The target is the type IV pilus assembly protein PilM from Halanaerobium: MFLMKKNYTCIELGTNSIKAAQFKKKGKDLVLVDLGIKKLPFETIVDGLIVDDSLVAQELHNLISSLKHSTKHIITTVPNDNLLIRNIEMPNMDQKDIRESLKWEADEQLPYPVENAALDYLKVGETEEVIQYIAAAVRKNVVDNFLHPFERINLKPRVINVQPMALVSLLTYQGAADSNIAIIDIGASAAQITIANSSNIMLSRTIDTGGINFTNTIMDLKNIDYQEAEEEKKNLDINAETEEISEEFLDSMPIGMEMENNDNSKLREIASRFSAEITRSLDFFNMKHRDEEIEKIFVTGGAFRLKGLQEIITEDLNRELILIDPFKNIKRDLDSSKEELIKQNKYEFAVAVGLGVSEVMADES

The starting binder is a minibinder of 82 residues: MFEKEFKKLFKKNPKFIEENRELFEKFLEIFENSPNSFKGLSKDYEKLLEEMRKKGKSKKVFKILYFFYKIMWRNGRRRKRR

Folding the sequences together gives this model.
């Protein structure tokens, strides 16, 4: 008797690291069987584009080769920086006419020609008079840019998904999306706000600001480089009280000397700007969906490693923020070294694990 | 009721619209006389689609026909909301 086993590897090429999660599917059971992470140097990926593709290919090869299970079944994603998600509302019509009409709608809403886009559509609603879709668009050259490291190591991803869908799939799989939820993903150079119910995205908006703004501000305030500022960030709490400076110290300073500014107020302003953008997106949703409340707000992304950020946004929104646990309700068959890797890097794997569960949910439809 | 959306289409495709002016005036006339219901509007759209298919019209004609349909549909929805 021959058992059909489906092993697949989910890869996130992130600004600061490559993350991998390997899954085995036994019937309807999904099991995480390996994972890995490789850090990337500064300026390897900039504003959602791979600048040093040979380095990414090298680290990708090293990461995949370190995994216990060999497979050519690769699922990957592109970053949010170049993702456009648009709501399309159009008059109902015969099913045979819908595909071409969606293309015309996308062409009207995209800031570039539709033929230059990798597009996919998800139906989110239908009435007698109205049909509603979500269109997800990424420039074809961005997709090619992210495929190139795989091509250099003789791999071809079978699926390229988008990060909001991976996160929605993860939370749906965990039983956390039975009502309207918001997902706030603050990455290095972009943030994404997604509102969803079950596997249905209702709104997704990219914000052209990310966690690098904190790092750049620290670099400027202390006149230090990126690596030094990232190290300072690990020990910083932007919600902490500033030390009082004695009058005696102030009196002893030379006239015209500016104090070195370990200024949490500038970093708190950056945090409050995220709160404002989140509030605008939630308000926009509430205007269009007056009887549909957002029950829970989930957060993810590397920027939330900055101590105090979650607290400031929680206060500004007057709403609880729930940090996504990538491994909640995920079956694992890992050795002790990989269980330790989870303890040290737990929150880094939300997208990679989300890609894995998204594949299981797609097979069931 | 079509002025703003027609100006958009004219800016994008001025020569094509001028070359097909009589056809697009026919679209305008039919949709202006369409019954004030979604079902009536939808039927008129389907009839025009079938006629354009039989005549072998280009994709650009079908795109413009779609947008006339959408304009009428959107205006009908605004009236219901008020």

The site on PilM joins an acidic helical stretch, Lys96 to Glu108, with the strand residues Glu89 to Pro91 and Val130 and neighbouring loops. The binder faces it mainly through helix 4, with additions from helices 1 and 3. Below, residues numbered up to 82 are the binder's, and higher numbers are the target's. All structures and outcomes are computed, not measured, and reflect how a structure prediction model judges the interface.

## Step 1: Lys12 and Lys70

What does arginine in place of both Lys12 and Lys70 do? The result is a far poorer predicted binder. Lys12 in helix 1 forms a salt bridge with the target's Glu108, and Lys70 in helix 4 forms one with Glu105. Arginine keeps the charge, yet the variant has no reliable pose. Its broader tip may fit badly at either position.

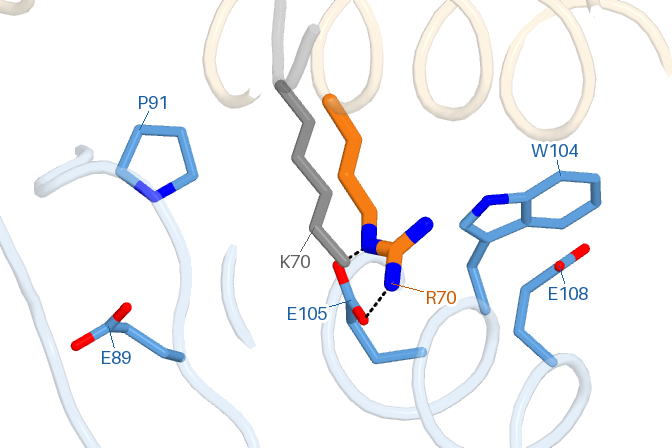
Arginine in place of Lys70 near Glu105 and Glu108, with the old side chain gray, the new one orange and target residues blue. Throughout, dashed lines are the polar contacts of just the one model drawn; only those that persist from model to model count as bonds in the text.

## Step 2: Tyr69 and Arg81

How does valine in place of Tyr69 fare alongside glutamate in place of Arg81, both in helix 4? The modelled interface deteriorates sharply, leaving the binder's position uncertain. Tyr69 rests on the target's Pro91 and hydrogen bonds to the Asn92 backbone, and valine lacks both the reach and the hydroxyl. Arg81 has no lasting contact, though reversing its charge could matter against an acidic target.

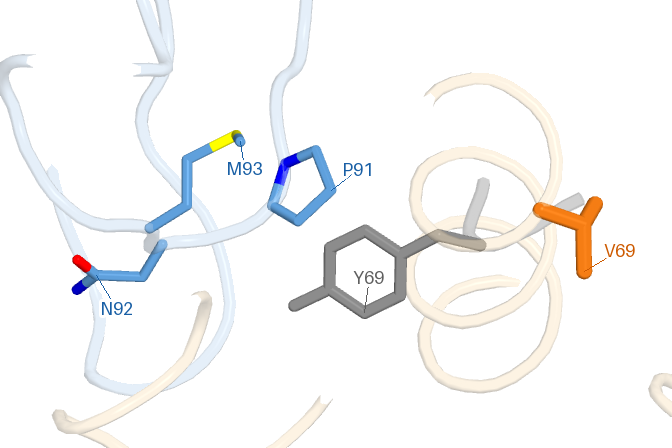
Valine in place of Tyr69, near Pro91 and Asn92.

## Step 3: Glu46 and Lys59

What follows from asparagine in place of Glu46 and glutamate in place of Lys59? This design ranks better and becomes the running best, carrying both edits forward. In helix 3, Glu46 sits near the target's Asp94, a likely repulsion that neutral asparagine removes. In helix 4, Lys59 only grazes Glu100 and Trp104, whereas Glu59 lies against Trp104 and hydrogen bonds to it, despite the like charge of Glu100. The binder's Lys63 also gains a salt bridge to Glu108, and Tyr66 reaches Met90. Either edit, or both, may be responsible.

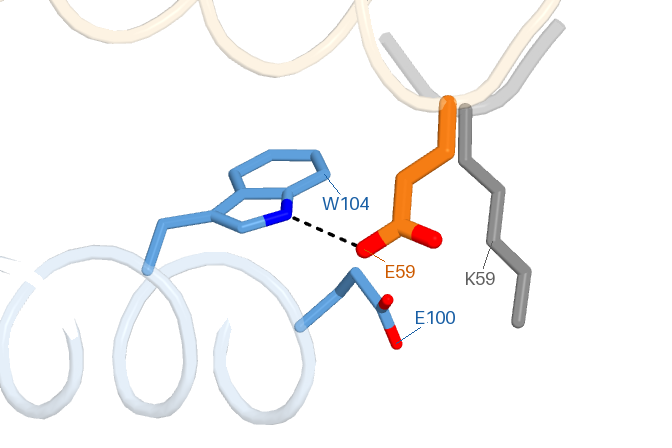
Glutamate in place of Lys59, near Glu100 and Trp104.

## Step 4: Phe10 and Trp73

How does the design respond to isoleucine in place of Phe10 and tyrosine in place of Trp73? Predicted affinity is much lower. Trp73 in helix 4 covers the target's Glu89, Met90, Pro91 and Val130. The smaller tyrosine keeps the hydrogen bond to the Glu129 backbone but loses Glu89 and Met90. In helix 1, isoleucine gives up Phe10's contact with Glu108, and the bridge from Lys63 to Glu108 goes too. Reduced coverage of the target is a plausible cause.

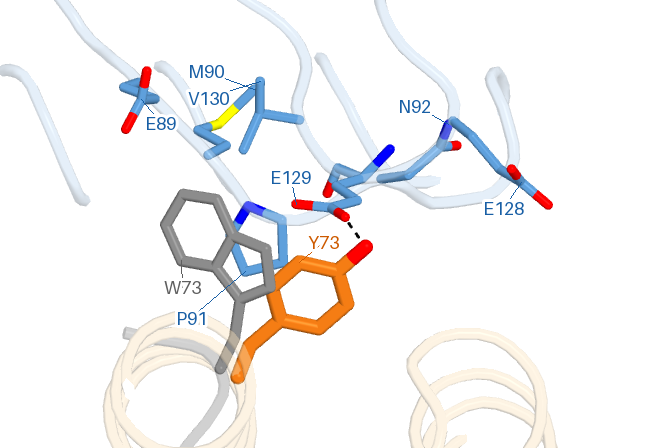
Tyrosine in place of Trp73, near Glu89, Met90, Pro91 and Val130.

## Step 5: Lys12 and Lys39

Suppose leucine goes in place of Lys12 and glutamate in place of Lys39: what happens? The variant underperforms badly in silico and finds no dependable pose. In the running best, Lys12 hydrogen bonds to the backbone of the target's Asp107 and Leu110, which leucine's side chain cannot do. Lys39 in helix 3 brushes Glu128, where a glutamate might be repelled.

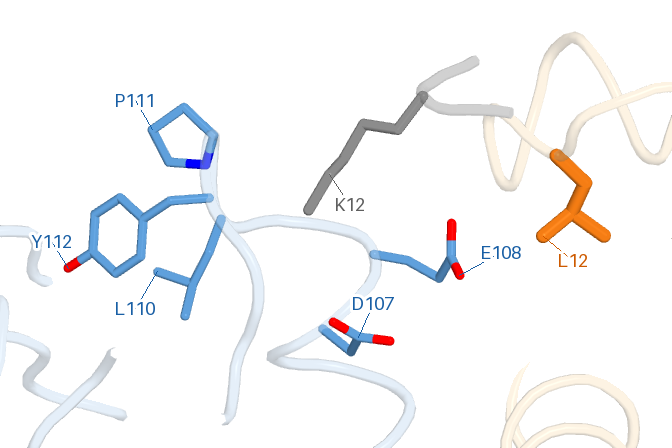
Leucine in place of Lys12, laid onto the earlier design's pose near Asp107, Glu108 and Leu110.

## Step 6: Leu9 and Leu49

What about glutamate in place of Leu9 with phenylalanine in place of Leu49? The pair ranks far worse, with no clear placement on the target. Leu9 in helix 1 only skims the target's Glu108, as Leu49 in helix 3 does Asp97, so the contacts explain little. The leucines may help support the binder's own fold.

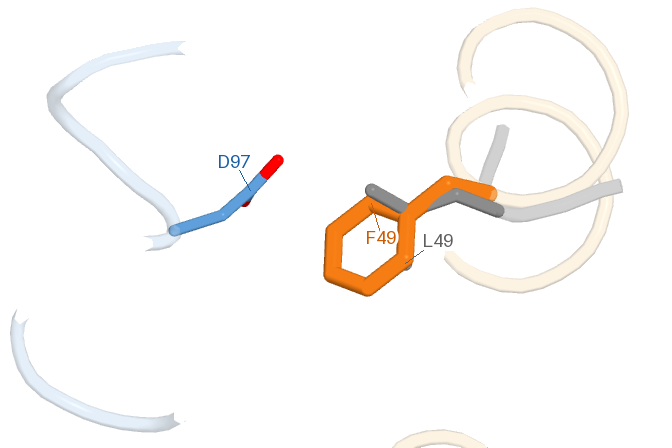
Phenylalanine in place of Leu49, near Asp97.

## Step 7: Leu9 and Lys70

How do tyrosine in place of Leu9 and tryptophan in place of Lys70 perform? They make a much poorer predicted binder, whose pose is unresolved. Lys70 lies along the target's Pro91 and pairs with Glu105, and tryptophan replaces that slim, charged chain with a bulky neutral ring. The tyrosine, at the fringe near Glu108, may contribute as well.

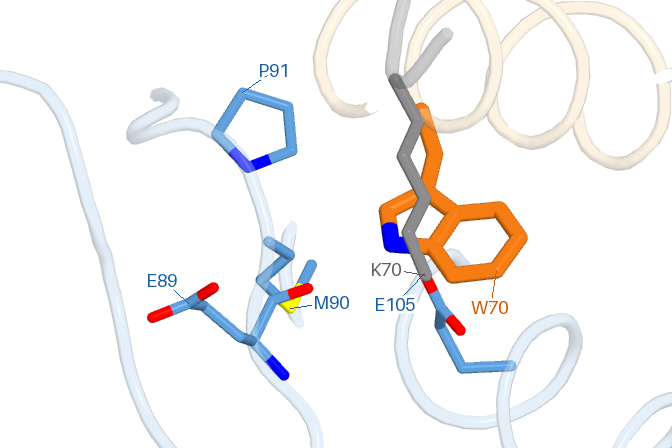
Tryptophan in place of Lys70, laid onto the earlier design's pose near Pro91 and Glu105.

## Step 8: Phe38 and Tyr66

What comes of alanine in place of Phe38 and valine in place of Tyr66? The modelled interface deteriorates severely, and no trustworthy pose remains. Tyr66 in helix 4 nestles among the target's Met90, Met93, Ser101 and Trp104 and hydrogen bonds to Glu105. Phe38 in helix 3 leans on Asn92 and Glu129. The small replacements probably leave these surfaces unfilled.

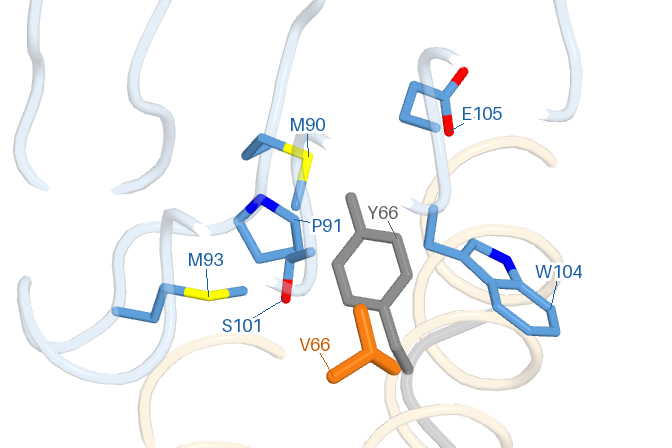
Valine in place of Tyr66, near Met93, Trp104 and Glu105.

## Step 9: Tyr45 and Phe62

Where does phenylalanine in place of Tyr45, with lysine in place of Phe62, leave the design? It ranks far worse and cannot be placed with confidence. Phe62 in helix 4 sits against the target's Trp104, an aromatic pairing that a charged lysine would likely reproduce poorly. Tyr45 in helix 3 makes no consistent target contact, so the role of its hydroxyl is unclear.

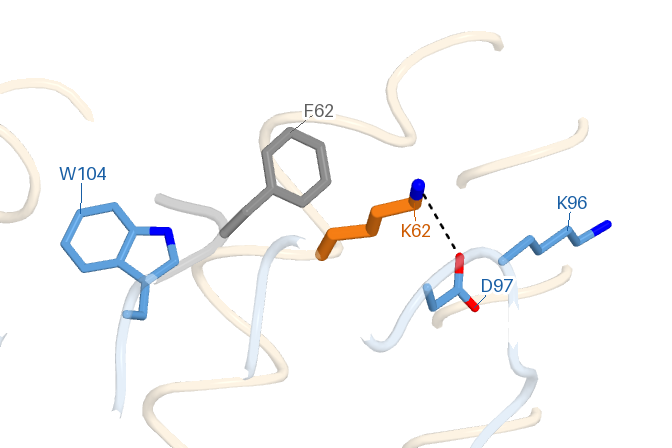
Lysine in place of Phe62, near Lys96, Asp97 and Trp104.

## Step 10: Glu59 and Lys70

What is the effect of isoleucine in place of Glu59 and glutamine in place of Lys70? Predicted affinity is far lower, and the pose becomes uncertain. Isoleucine cannot keep the hydrogen bond to the target's Trp104, nor glutamine the salt bridge to Glu105. With arginine and tryptophan also faring badly, position 70 may need both lysine's charge and its shape, although each replacement comes with a second edit.

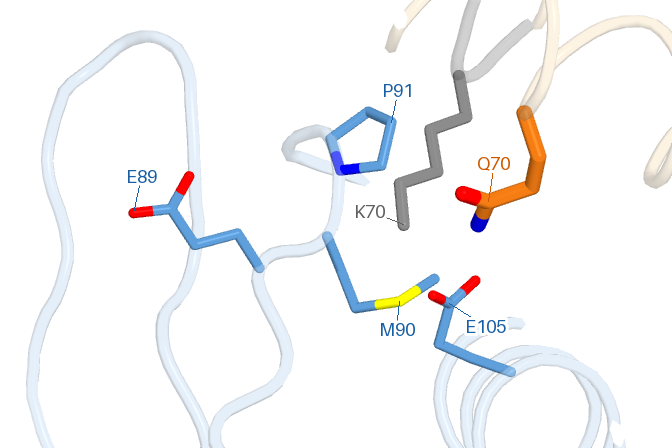
Glutamine in place of Lys70, near Pro91 and Glu105.

## Step 11: Glu50 and Arg53

How does helix 3 take aspartate in place of Glu50 and methionine in place of Arg53? The design underperforms by a wide margin in silico, without a settled pose. Arg53 bridges to the target's Asp97 while lying near the positive Lys96. Methionine removes both interactions, and the bridge may be the more important. Glu50 scarcely reaches Lys96, but aspartate could also weaken the helix.

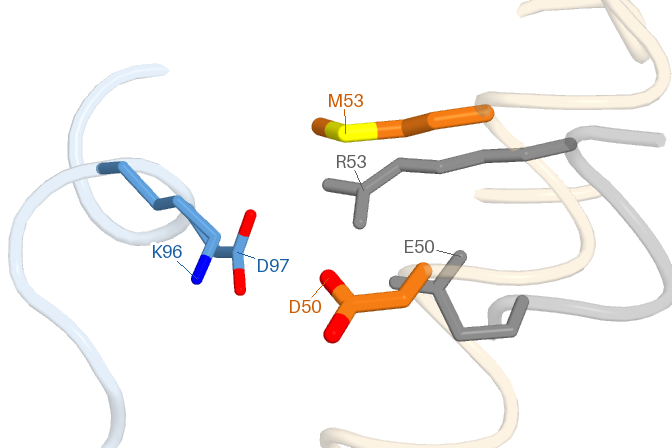
Methionine in place of Arg53 and aspartate in place of Glu50, near Lys96 and Asp97.

## Step 12: Ser42 and Gly76

What do arginine in place of Ser42 and tyrosine in place of Gly76 bring? The modelled interface improves, and both edits pass into the new running best. Neither original residue holds a contact with the target. From helix 3, Arg42 now lies across Met93 and forms a salt bridge with Asp94. From helix 4, Tyr76 rests on Glu129 and hydrogen bonds to it, while the binder's Phe38 adds a contact with Glu128. The longer side chains seem to extend the interface onto the target's acidic loops, though their shares cannot be separated.

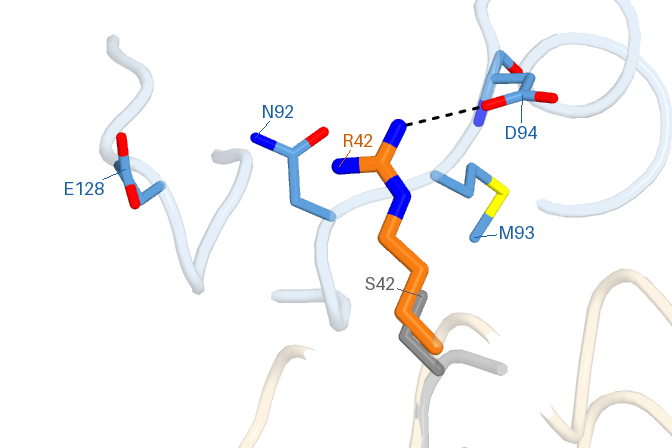
Arginine in place of Ser42, near Met93 and Asp94.

## Step 13: Asn46 and Tyr69

What happens with isoleucine in place of Asn46 and arginine in place of Tyr69? This is a far poorer predicted binder, with no convincing pose. Asn46 has only a glancing contact with the target's Asp94. Arginine is long and can donate hydrogen bonds, but like valine it offers no aromatic ring to Pro91, which may be what matters.

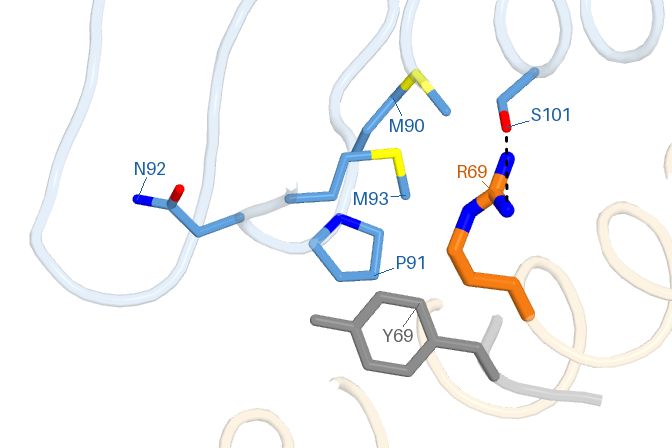
Arginine in place of Tyr69, near Pro91 and Asn92.

## Step 14: Phe67 and Tyr69

And if arginine in place of Tyr69 is paired with methionine in place of Phe67? Again the design ranks far worse and lacks a reliable pose. Phe67 in helix 4 presses on the target's Trp104 and Glu108, where flexible methionine may fit less snugly. The arginine shared with the previous step casts suspicion on position 69, without clearing either partner edit.

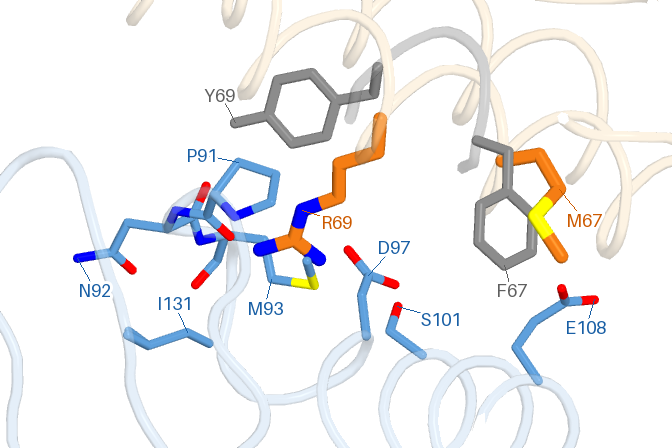
Arginine in place of Tyr69 and methionine in place of Phe67, laid onto the earlier design's pose near Pro91, Asn92 and Glu108.

## Step 15: Phe38 and Lys63

How does histidine in place of Phe38 fare with phenylalanine in place of Lys63? Predicted affinity is markedly lower, and the binding position is left in doubt. Lys63 in helix 4 lays its chain on the target's Trp104 and pairs its charge with Asp107, and phenylalanine could supply only the packing. Histidine is smaller and more polar than Phe38, and may sit less well on Asn92, Glu128 and Glu129.

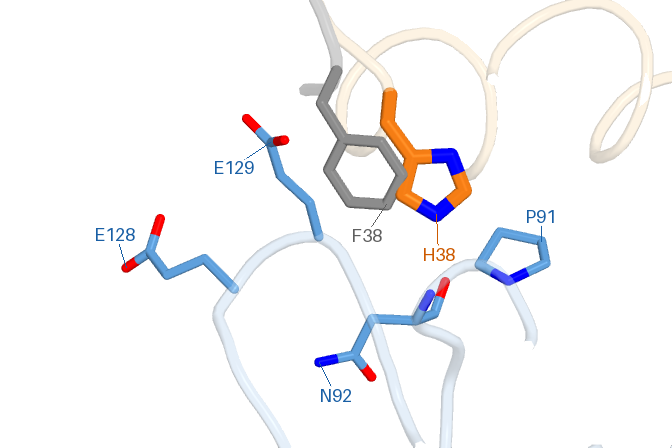
Histidine in place of Phe38, laid onto the earlier design's pose near Asn92, Glu128 and Glu129.

## Step 16: Phe38 and Phe62

What results from tyrosine in place of Phe38 and tryptophan in place of Phe62? The variant underperforms in silico, so the running best stands. Tyr38 trades packing on the target's Asn92 for a hydrogen bond to its backbone, and Trp62 reaches Asp97 and Glu100 as well as Trp104. However, the binder's Tyr76 loses its hydrogen bond and packing with Glu129. The larger side chains may shift the binder, costing more than they add.

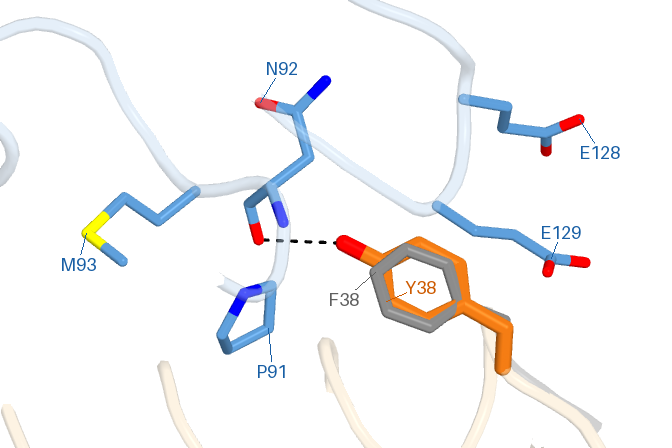
Tyrosine in place of Phe38, near Asn92, Glu128 and Glu129.

## What PilM asks of a binder

The best design overall, from step 12, carries Arg42, Asn46, Glu59 and Tyr76. It ranks far better than the start and has a confidently predicted interface: MFEKEFKKLFKKNPKFIEENRELFEKFLEIFENSPNSFKGLRKDYNKLLEEMRKKGKSEKVFKILYFFYKIMWRNYRRRKRR

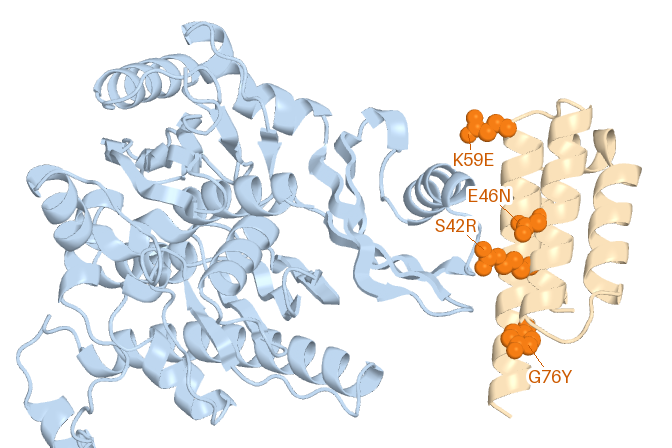
The whole final complex, with the target pale blue, the binder pale orange and side chains that differ from the start as orange spheres.

Because the edits come in pairs, each position's preference is an inference. The predictions favor an aromatic face on binder helix 4: Phe62 and Phe67 against the target's Trp104, Tyr66 between Met93 and Glu105, Tyr69 on Pro91, and the broad Trp73 over the strands. The binder's Phe38 and Tyr76 extend that cover to the Glu129 loop.

Around this face, they favor positive side chains matched to target acids: Lys12 to Glu108, Arg42 to Asp94, Arg53 to Asp97, Lys63 to Asp107 and Lys70 to Glu105. Arg77 and Lys80 also pair with Glu89 and Glu129, but are untested. A neutral residue at binder position 46 and a hydrogen bond partner for Trp104 at position 59 appear to suit the site.

The predictions argue against shrinking the aromatics, removing salt bridges, or assuming that a similar or larger side chain is a safe substitute. They favor keeping the established contacts and building out from positions that touch the target little or not at all.